# Design review: a minibinder for UDP-glucuronic acid decarboxylase 1

The target is UDP-glucuronic acid decarboxylase 1.

Target sequence: MAATSGFVPKEIIAIPPDGLKPAKKRILVTGGGGFIGSHMIDFLMQLGHEVICMDNFFCGDKANIARWLGNPRFELVRHDVTQEVICLLTIYHLACPASPVHYQHNAIKTLKTNVIGTLNMCGIAKRTGARLLLASTSEVYGDPEEHPQKETYLGNVNCIGTRSCYDEGRWGKRAAEALCMDYHRQHGVDVRIARIFNTYGPRMMFHDGRVVSNFLVQALRGDKITVYGDGTQTRSFCFVSDLVLGLYRLMECETTIGPVNLGNQNEFTVGQLANMVRDLAAVTEEGPKLEIEYRTLPQDDPRRRQPDITQAQKHLNGWEAKIPLKEGLEVTYRDFKKRAEGDESALYCLHQKEARELCD

Starting binder sequence: SSPAERAAAIDAFFLRWASGDGDDGDDVDSFNPEAKEIVSLPPDEAIAAWKETDNDDDPDVDRAVKIVFRRFGSFQALVEAFRRWGER

Modelled complex:
């Protein structure tokens, strides 16, 4: 296919396991134009489902779902799904701000959006009988003092003044979880709750404030790679294809409703990540290794998150994150490079819609 | 810890968050008119007013909403108010 104009279709990364042939369903995915949501759509479309994507494209990108436009099994809706969707079997509610950048701009508006979105989806699930999966977040654990975090861990919310923007995002997701549980208990809505840990891969926003995207953008610019702190802090990184499989398995699960942690239990230091990106860029661009620069650690940056995945292993057919970080970074770097070639300005400044989400 | 102990801890953290740093908590008289209206309403009506406003990013409205959230007394009570609001 000629790449002479317009945007190029995105690669399919989330591929269903061989032999998986579920009965055809009609599935609603909110936030389907976004990072995780578009990979979920790719996964479900490959399984033969009818998929309705609901996204206002606040954080989403139509390029992520372009391959499905015009497919008779795929429908894009931009606004609240109403009574026309009366034959749903499942709802993947993935439409939530997922990055520190969005929380920082307007934390109370973020909480309101999570509440309204969850209420709307609970209402649709109640009317249709559809099973509802809520994409919750590891942010509910805060800056945890317990490692790894089990789903029973309360979370650490001990620093209100210095963490207020993360606090509102955390409370928005806790409210969403509680609303889903209230609808389950009071109205019999069939629910599943996933707590998603740090996820990376193709289609990540360039400027979402996450360390993987920051390092990849810096590398593509040819800039120094900036590490905050001494680089000994650890993170776990789940590649998006592993996450999508986990989400699918939780939706199909009959032995728990969650919450269930979905993330990679293996940790890397931020310094290891910086070295991996530096080395990847040098090989890929056939150039010199970029400098790694150390700066003062931001006051609000959580130092460590690591999921306990015992519940996912037990209930989701032995689920674990399997894609090695090096391989996932190579795929993600290639995606970022291709997208930057389509719009080089995206590497250097916040997009207009992204800028409105940042705190001034 | 038991479910009850976890709920109580969540409520304590929630109420501390909704109080903010305390510097601006008592000065509702300086709020703009919309924020004054929100804090003057009964709590369930204030939740409805918050749902309808386009001025979520206004600092006075932001603070007014946190004051309303405190008035529910617990995170559980606030979530129940959200549910009542959604079922109307």
């Amino acid at each position: 296919m000629a790449a002479t104009s317009g945007f190029v279709p995105k690669e399919i990364i989330a591929i269903p396991p061989d032999g998986l042939k579920p009965a055809k369903k009609r599935i609603l995915v909110t936030g389907g134009g976004g990072f995780i949501g578009s990979h979920m759509i790719d996964f479900l479309m490959q399984l033969g489902h009818e998929v309705i994507c609901m996204d206002n494209f606040f954080c989403g990108d139509k390029a992520n779902i372009a391959r499905w436009l015009g497919n008779p099994r795929f429908e894009l809706v931009r606004h609240d799904v109403t009574q026309e969707v009366i034959c749903l079997l499942t709802i993947y509610h993935l439409a939530c701000p997922a990055s520190p950048v969005h929380y920082q701009h307007n934390a109370i508006k973020t909480l309101k959006t999570n509440v309204i979105g969850t209420l709307n989806m609970c209402g649709i699930a109640k009317r249709t009988g559809a099973r509802l999966l809520l994409a919750s977040t590891s942010e509910v654990y805060g800056d945890p003092e317990e490692h790894p975090q089990k789903e029973t861990y309360l979370g650490n919310v001990n620093c209100i003044g210095t963490r207020s923007c993360y606090d509102e995002g955390r409370w928005g997701k806790r409210a969403a979880e509680a609303l889903c549980m209230d609808y389950h208990r009071q109205h019999g809505v069939d629910v599943r709750i996933a707590r998603i840990f740090n996820t990376y891969g193709p289609r990540m926003m360039f400027h979402d404030g996450r360390v993987v995207s920051n390092f990849l953008v810096q590398a593509l610019r040819g800039d120094k790679i900036t590490v905050y702190g001494d680089g000994t802090q650890t993170r776990s990184f789940c590649f998006v294809s592993d996450l999508v499989l986990g989400l699918y398995r939780l939706m199909e699960c009959e032995t728990t409703i969650g919450p269930v942690n979905l993330g990679n239990q293996n940790e890397f230091t931020v310094g290891q990540l910086a070295n991996m990106v530096r080395d990847l860029a040098a090989v890929t661009e056939e150039g010199p290794k970029l400098e790694i620069e150390y700066r003062t650690l931001p006051q609000d940056d959580p130092r460590r998150r690591q999921p306990d995945i015992t519940q996912a292993q037990k209930h989701l057919n032995g689920w674990e994150a399997k894609i090695p970080l090096k391989e996932g970074l190579e795929v993600t770097y290639r995606d970022f490079k291709k997208r930057a070639e389509g719009d080089e300005s995206a590497l250097y400044c916040l997009h207009q819609k992204e800028a409105r989400e940042l705190c001034d | 810890s038991s479910p009850a102990e976890r709920a109580a801890a969540i409520d304590a953290f929630f109420l501390r968050w909704a109080s903010g740093d305390g510097d601006d908590g008592d000065d509702v008289d300086s709020f703009n008119p919309e924020a004054k209206e929100i804090v003057s309403l009964p709590p369930d009506e204030a939740i409805a007013a918050w749902k309808e406003t386009d001025n979520d990013d206004d600092p006075d409205v932001d603070r007014a909403v946190k004051i309303v959230f405190r008035r529910f007394g617990s995170f559980q009570a606030l979530v129940e108010a959200f549910r009542r609001w959604g079922e109307r």

All structures and binding outcomes here are computed predictions, not measurements.

## p.Phe14Tyr

With p.Phe14Tyr in binder helix 1, predicted affinity is essentially unchanged from the starting design, which serves as the reference. Either ring rests against target Trp171, and the added hydroxyl finds no partner on the target. Elsewhere, binder Arg83 gains a salt bridge to target Asp182, while binder Glu80 brings a like charge close to that same residue, and these effects may offset each other. The reference keeps Phe14.

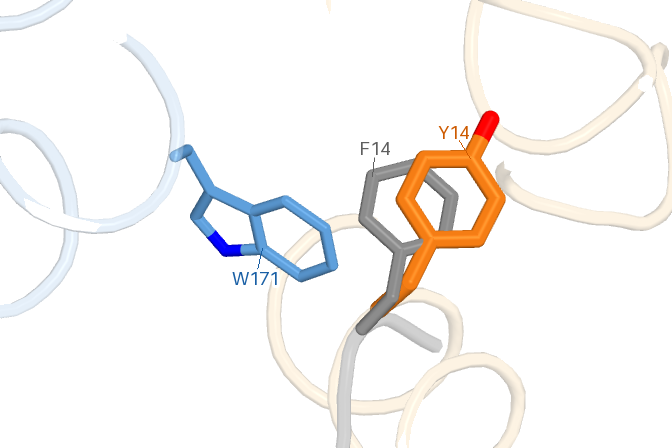
The p.Phe14Tyr change beside target Trp171, with the old side chain in gray, the new one in orange and the target residue in blue. Each close-up shows one of several predicted models, with close polar atoms joined by dashes; the text counts only contacts that most of the models share.

## p.Phe69Val

The helix 4 change p.Phe69Val decreases predicted affinity sharply. In the reference, binder Phe69 lies against target Leu111. The valine design cannot be placed reliably on the target, so its contacts are unknown. Valine is also hydrophobic, but it is probably too short to reach Leu111, and its branched shape is less suited to a helix. Phe69 stays.

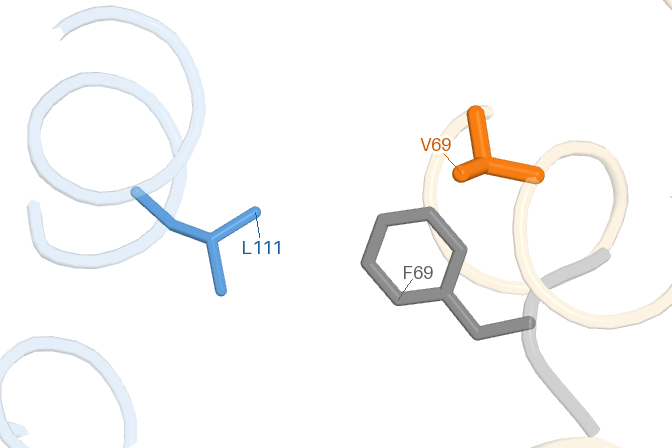
The p.Phe69Val design laid onto the reference pose, with target Leu111.

## p.Val79Ala

For p.Val79Ala, in binder helix 5, there is a large decrease in predicted affinity. Val79 fits against a helical patch formed by target Ala175, Ala178 and Leu179, whereas the alanine design yields no trustworthy bound arrangement. Because the target's alanines offer little bulk, the binder likely has to supply it, and trimming valine would leave a gap. The change is dropped.

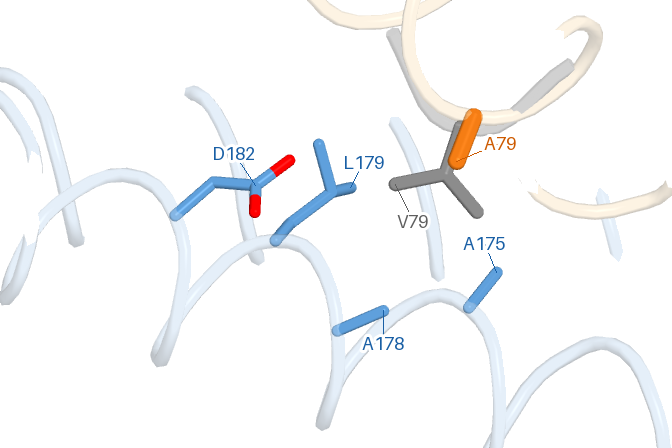
The p.Val79Ala design superimposed on the reference pose, near target Ala175, Ala178, Leu179 and Asp182.

## p.Lys51Glu

Reversing a charge in binder helix 3 with p.Lys51Glu greatly decreases predicted affinity. Lys51 hydrogen-bonds to target Lys112 through its backbone, which glutamate could also do in principle, so that contact does not explain the result. The new design has no dependable pose to inspect. One possibility is that another carboxylate unsettles the acidic binder loop that follows. The reference is unaltered.

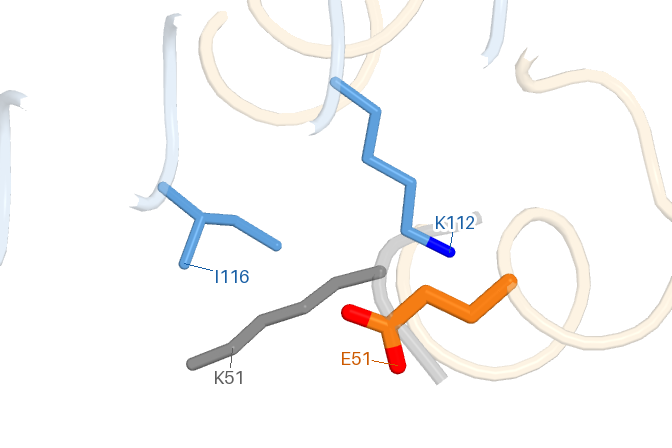
The p.Lys51Glu design overlaid on the reference pose, with target Lys112 and Ile116.

## p.Lys66Leu

When binder helix 4 carries p.Lys66Leu, predicted affinity decreases steeply. Lys66 leans on target Ile108 and forms a salt bridge with target Glu168. Leucine could offer a nonpolar surface but no charge, which suggests that lysine's length or polar tip matters here. The design's placement is too uncertain to confirm this, and Lys66 is retained.

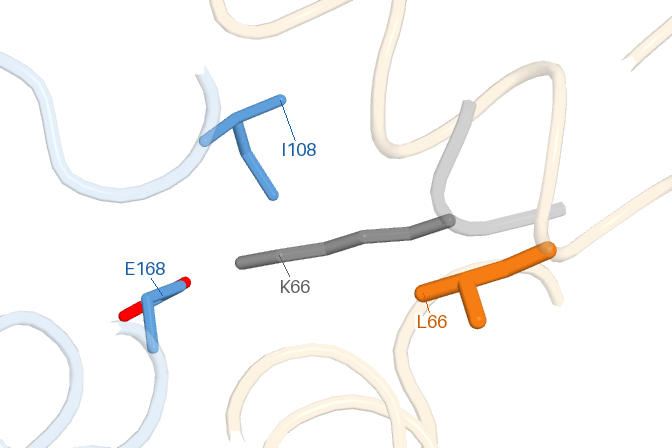
The p.Lys66Leu design laid onto the reference pose, beside target Ile108 and Glu168.

## p.Phe13Glu

The design with p.Phe13Glu in helix 1 shows a large increase in predicted affinity. Binder Phe13 touches target Val157 and Trp171. Glutamate preserves that packing and adds salt bridges to target Arg170 and Arg174, while binder Asp56 gains a backbone hydrogen bond to target Asn106. A polar side chain appears to suit this arginine-lined spot better than a phenyl ring does. This design becomes the reference.

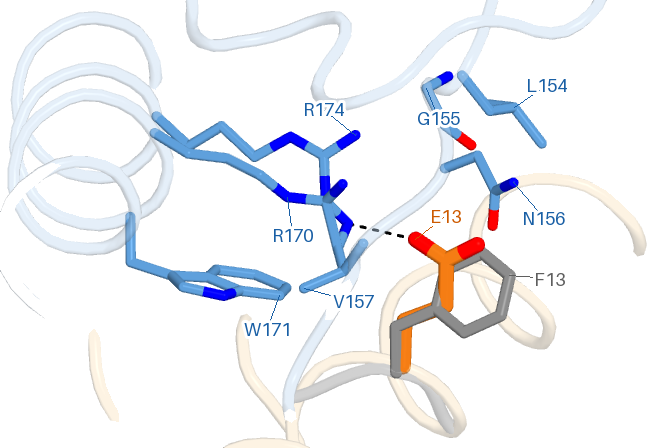
The p.Phe13Glu change among target residues including Val157, Arg170, Trp171 and Arg174.

## p.Phe75Asp

Introducing p.Phe75Asp into binder helix 5 decreases predicted affinity by a wide margin. Phe75 covers target Trp171, Arg174 and Ala175, and with aspartate no convincing complex emerges. Although an arginine is close by, this position seems to need a broad nonpolar face, and burying a short carboxylate would carry a desolvation cost. Phe75 remains.

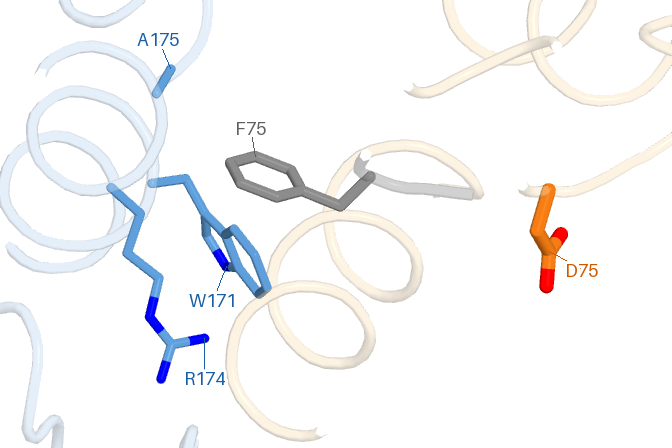
The p.Phe75Asp design superimposed on the reference pose, with target Trp171, Arg174 and Ala175.

## p.Trp50Phe

After p.Trp50Phe in binder helix 3, predicted affinity decreases. Like tryptophan, phenylalanine sits against target Ile108 and Lys112 and makes a backbone hydrogen bond to Lys112, so the contacts alone do not account for the loss. The smaller ring may cover that surface less fully or give the binder's own fold less support. The reference keeps Trp50.

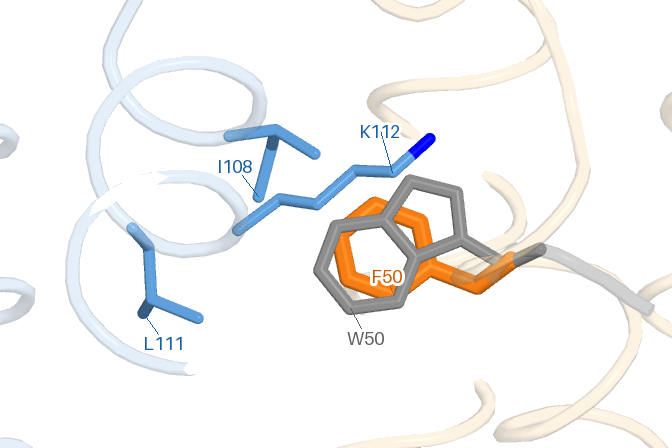
The p.Trp50Phe change next to target Ile108, Leu111 and Lys112.

## p.Asp62Gln

In binder helix 4, p.Asp62Gln increases predicted affinity. Both side chains touch target Ile108, and no new contact explains the gain. A neutral amide is plausibly easier than a carboxylate to hold against isoleucine, and glutamine is generally more at home in a helix. Gln62 joins Glu13 in the reference.

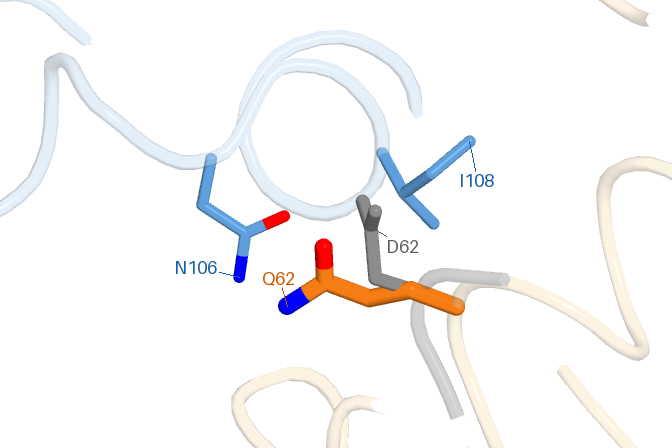
The p.Asp62Gln change with target Asn106 and Ile108.

## p.Trp17Tyr

Exchanging aromatics in binder helix 1 through p.Trp17Tyr brings a decrease in predicted affinity. Trp17 spans target Ile108 and Trp171, while tyrosine reaches only Trp171. The larger indole is probably what lets this position connect those hydrophobic surfaces. The change is not carried forward.

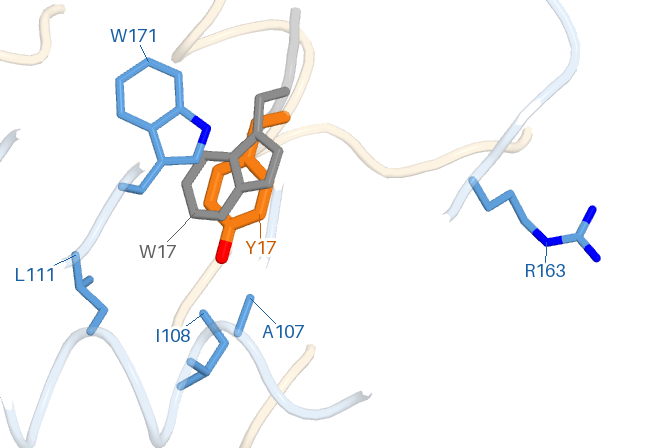
The p.Trp17Tyr change among target Ala107, Ile108, Leu111, Arg163 and Trp171.

## p.Phe75Tyr

With p.Phe75Tyr in binder helix 5, predicted affinity decreases. Tyrosine keeps the ring's contacts with target Trp171, Arg174 and Ala175, and adds hydrogen bonds to the backbone of Trp171 and Ala175. Those bonds may not repay the cost of burying a hydroxyl against a helix whose backbone is already hydrogen-bonded. Together with the larger loss for aspartate, this points to a nonpolar site, and Phe75 stays.

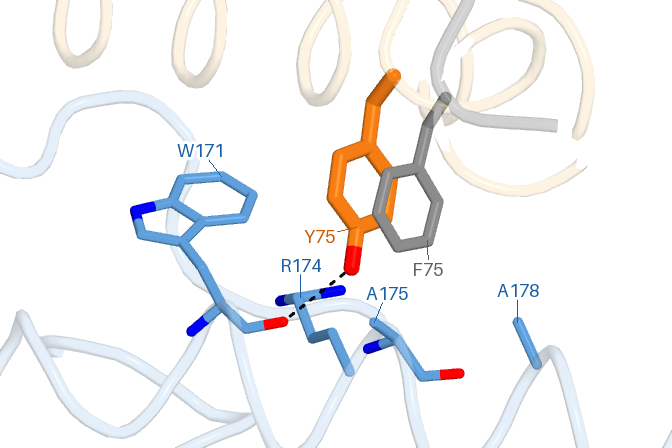
The p.Phe75Tyr change beside target Trp171, Arg174, Ala175 and Ala178.

## p.Lys51Leu

The helix 3 change p.Lys51Leu gives an increase in predicted affinity. Binder residue 51 trades its backbone hydrogen bond to target Lys112 for packing against target Ile116. Elsewhere, binder Val79 gains contact with target Ala175, and binder Trp85 loses contact with target Val115. A hydrophobic preference near Ile116 would fit both this result and the poor showing of glutamate. Leu51 enters the reference.

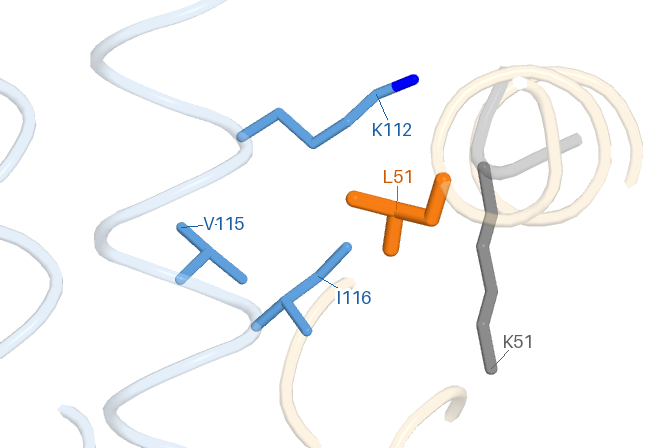
The p.Lys51Leu change with target Lys112, Val115 and Ile116.

## p.Phe14Asp

Placing p.Phe14Asp in binder helix 1 decreases predicted affinity. Phe14 lies against target Trp171, but aspartate holds no lasting contact with the target. Along the same helix, binder Arg6, Ile10 and Glu13 lose their packing against target Leu154, Trp171 and Val157, respectively.

Binder Phe69 now reaches target Trp171, and binder Gln76 hydrogen-bonds to target Asp182, although binder Glu80 also approaches that acidic residue. Since tyrosine is tolerated at position 14, an aromatic ring probably helps seat helix 1. Phe14 is retained.

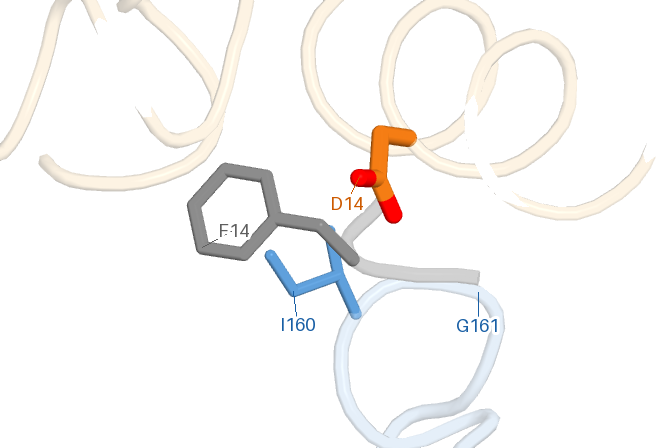
The p.Phe14Asp change near target Ile160 and Gly161, with the reference binder laid onto the new pose.

## p.Glu13Ser

In binder helix 1, p.Glu13Ser leaves predicted affinity about level. Serine still touches target Val157 and Trp171, and a hydrogen bond to target Arg170 replaces the salt bridges to Arg170 and Arg174. Binder Val79 loses contact with target Ala175, and binder Glu80 comes close to the like-charged target Asp182. The salt bridges therefore look dispensable, and glutamate's advantage over phenylalanine may come mainly from being smaller and polar. The reference keeps Glu13.

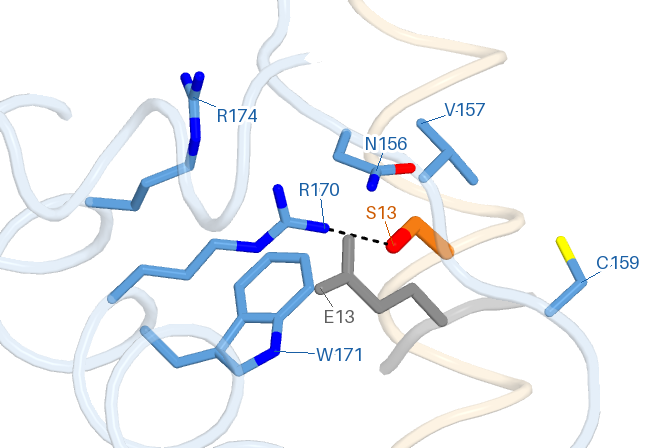
The p.Glu13Ser change among target residues including Val157, Arg170, Trp171 and Arg174.

## p.Phe13Glu, p.Lys51Leu and p.Asp62Gln together

The best design overall combines these three changes. Its predicted affinity is far above that of the starting design, and its interface is modelled with confidence.

Final binder sequence: SSPAERAAAIDAEFLRWASGDGDDGDDVDSFNPEAKEIVSLPPDEAIAAWLETDNDDDPDVQRAVKIVFRRFGSFQALVEAFRRWGER

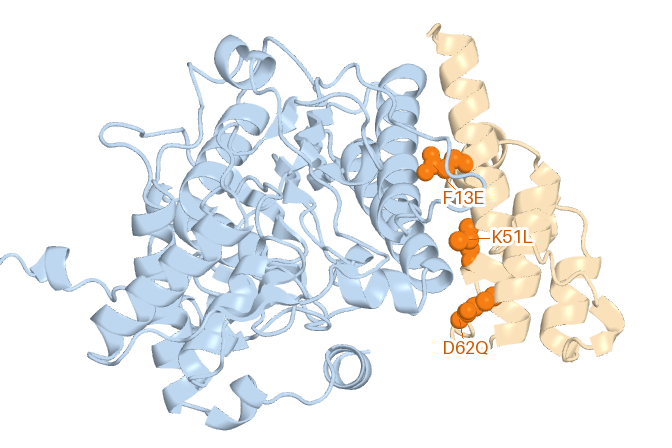
The whole final complex, with the target in pale blue, the binder in pale orange and the side chains from p.Phe13Glu, p.Lys51Leu and p.Asp62Gln as orange spheres.

## What this target wants from a binder

The predictions favor well-filled hydrophobic contacts along the target's helices. Around target Trp171, that means an aromatic ring at binder position 14, tryptophan at 17 and phenylalanine at 75. Binder Trp50 and Phe69 cover target Ile108 and Leu111, binder Val79 fills the patch at target Ala175, Ala178 and Leu179, and binder Leu51 suits target Ile116.

Polar side chains are favored at particular binder positions: glutamate or serine at 13, facing target Arg170, and neutral glutamine at 62, beside target Ile108. Lysine is preferred to leucine at 66, although its salt bridge is absent from the final model. Binder Asp56, Asp57 and Arg83 pair with target Lys112, Lys109 and Asp182, respectively, but no design tests their importance.

The predictions argue against smaller side chains at binder positions 17, 50, 69 and 79, acidic ones at 14, 51, 62 and 75, and phenylalanine at 13. They also disfavor tyrosine at 75, despite the hydrogen bonds it adds.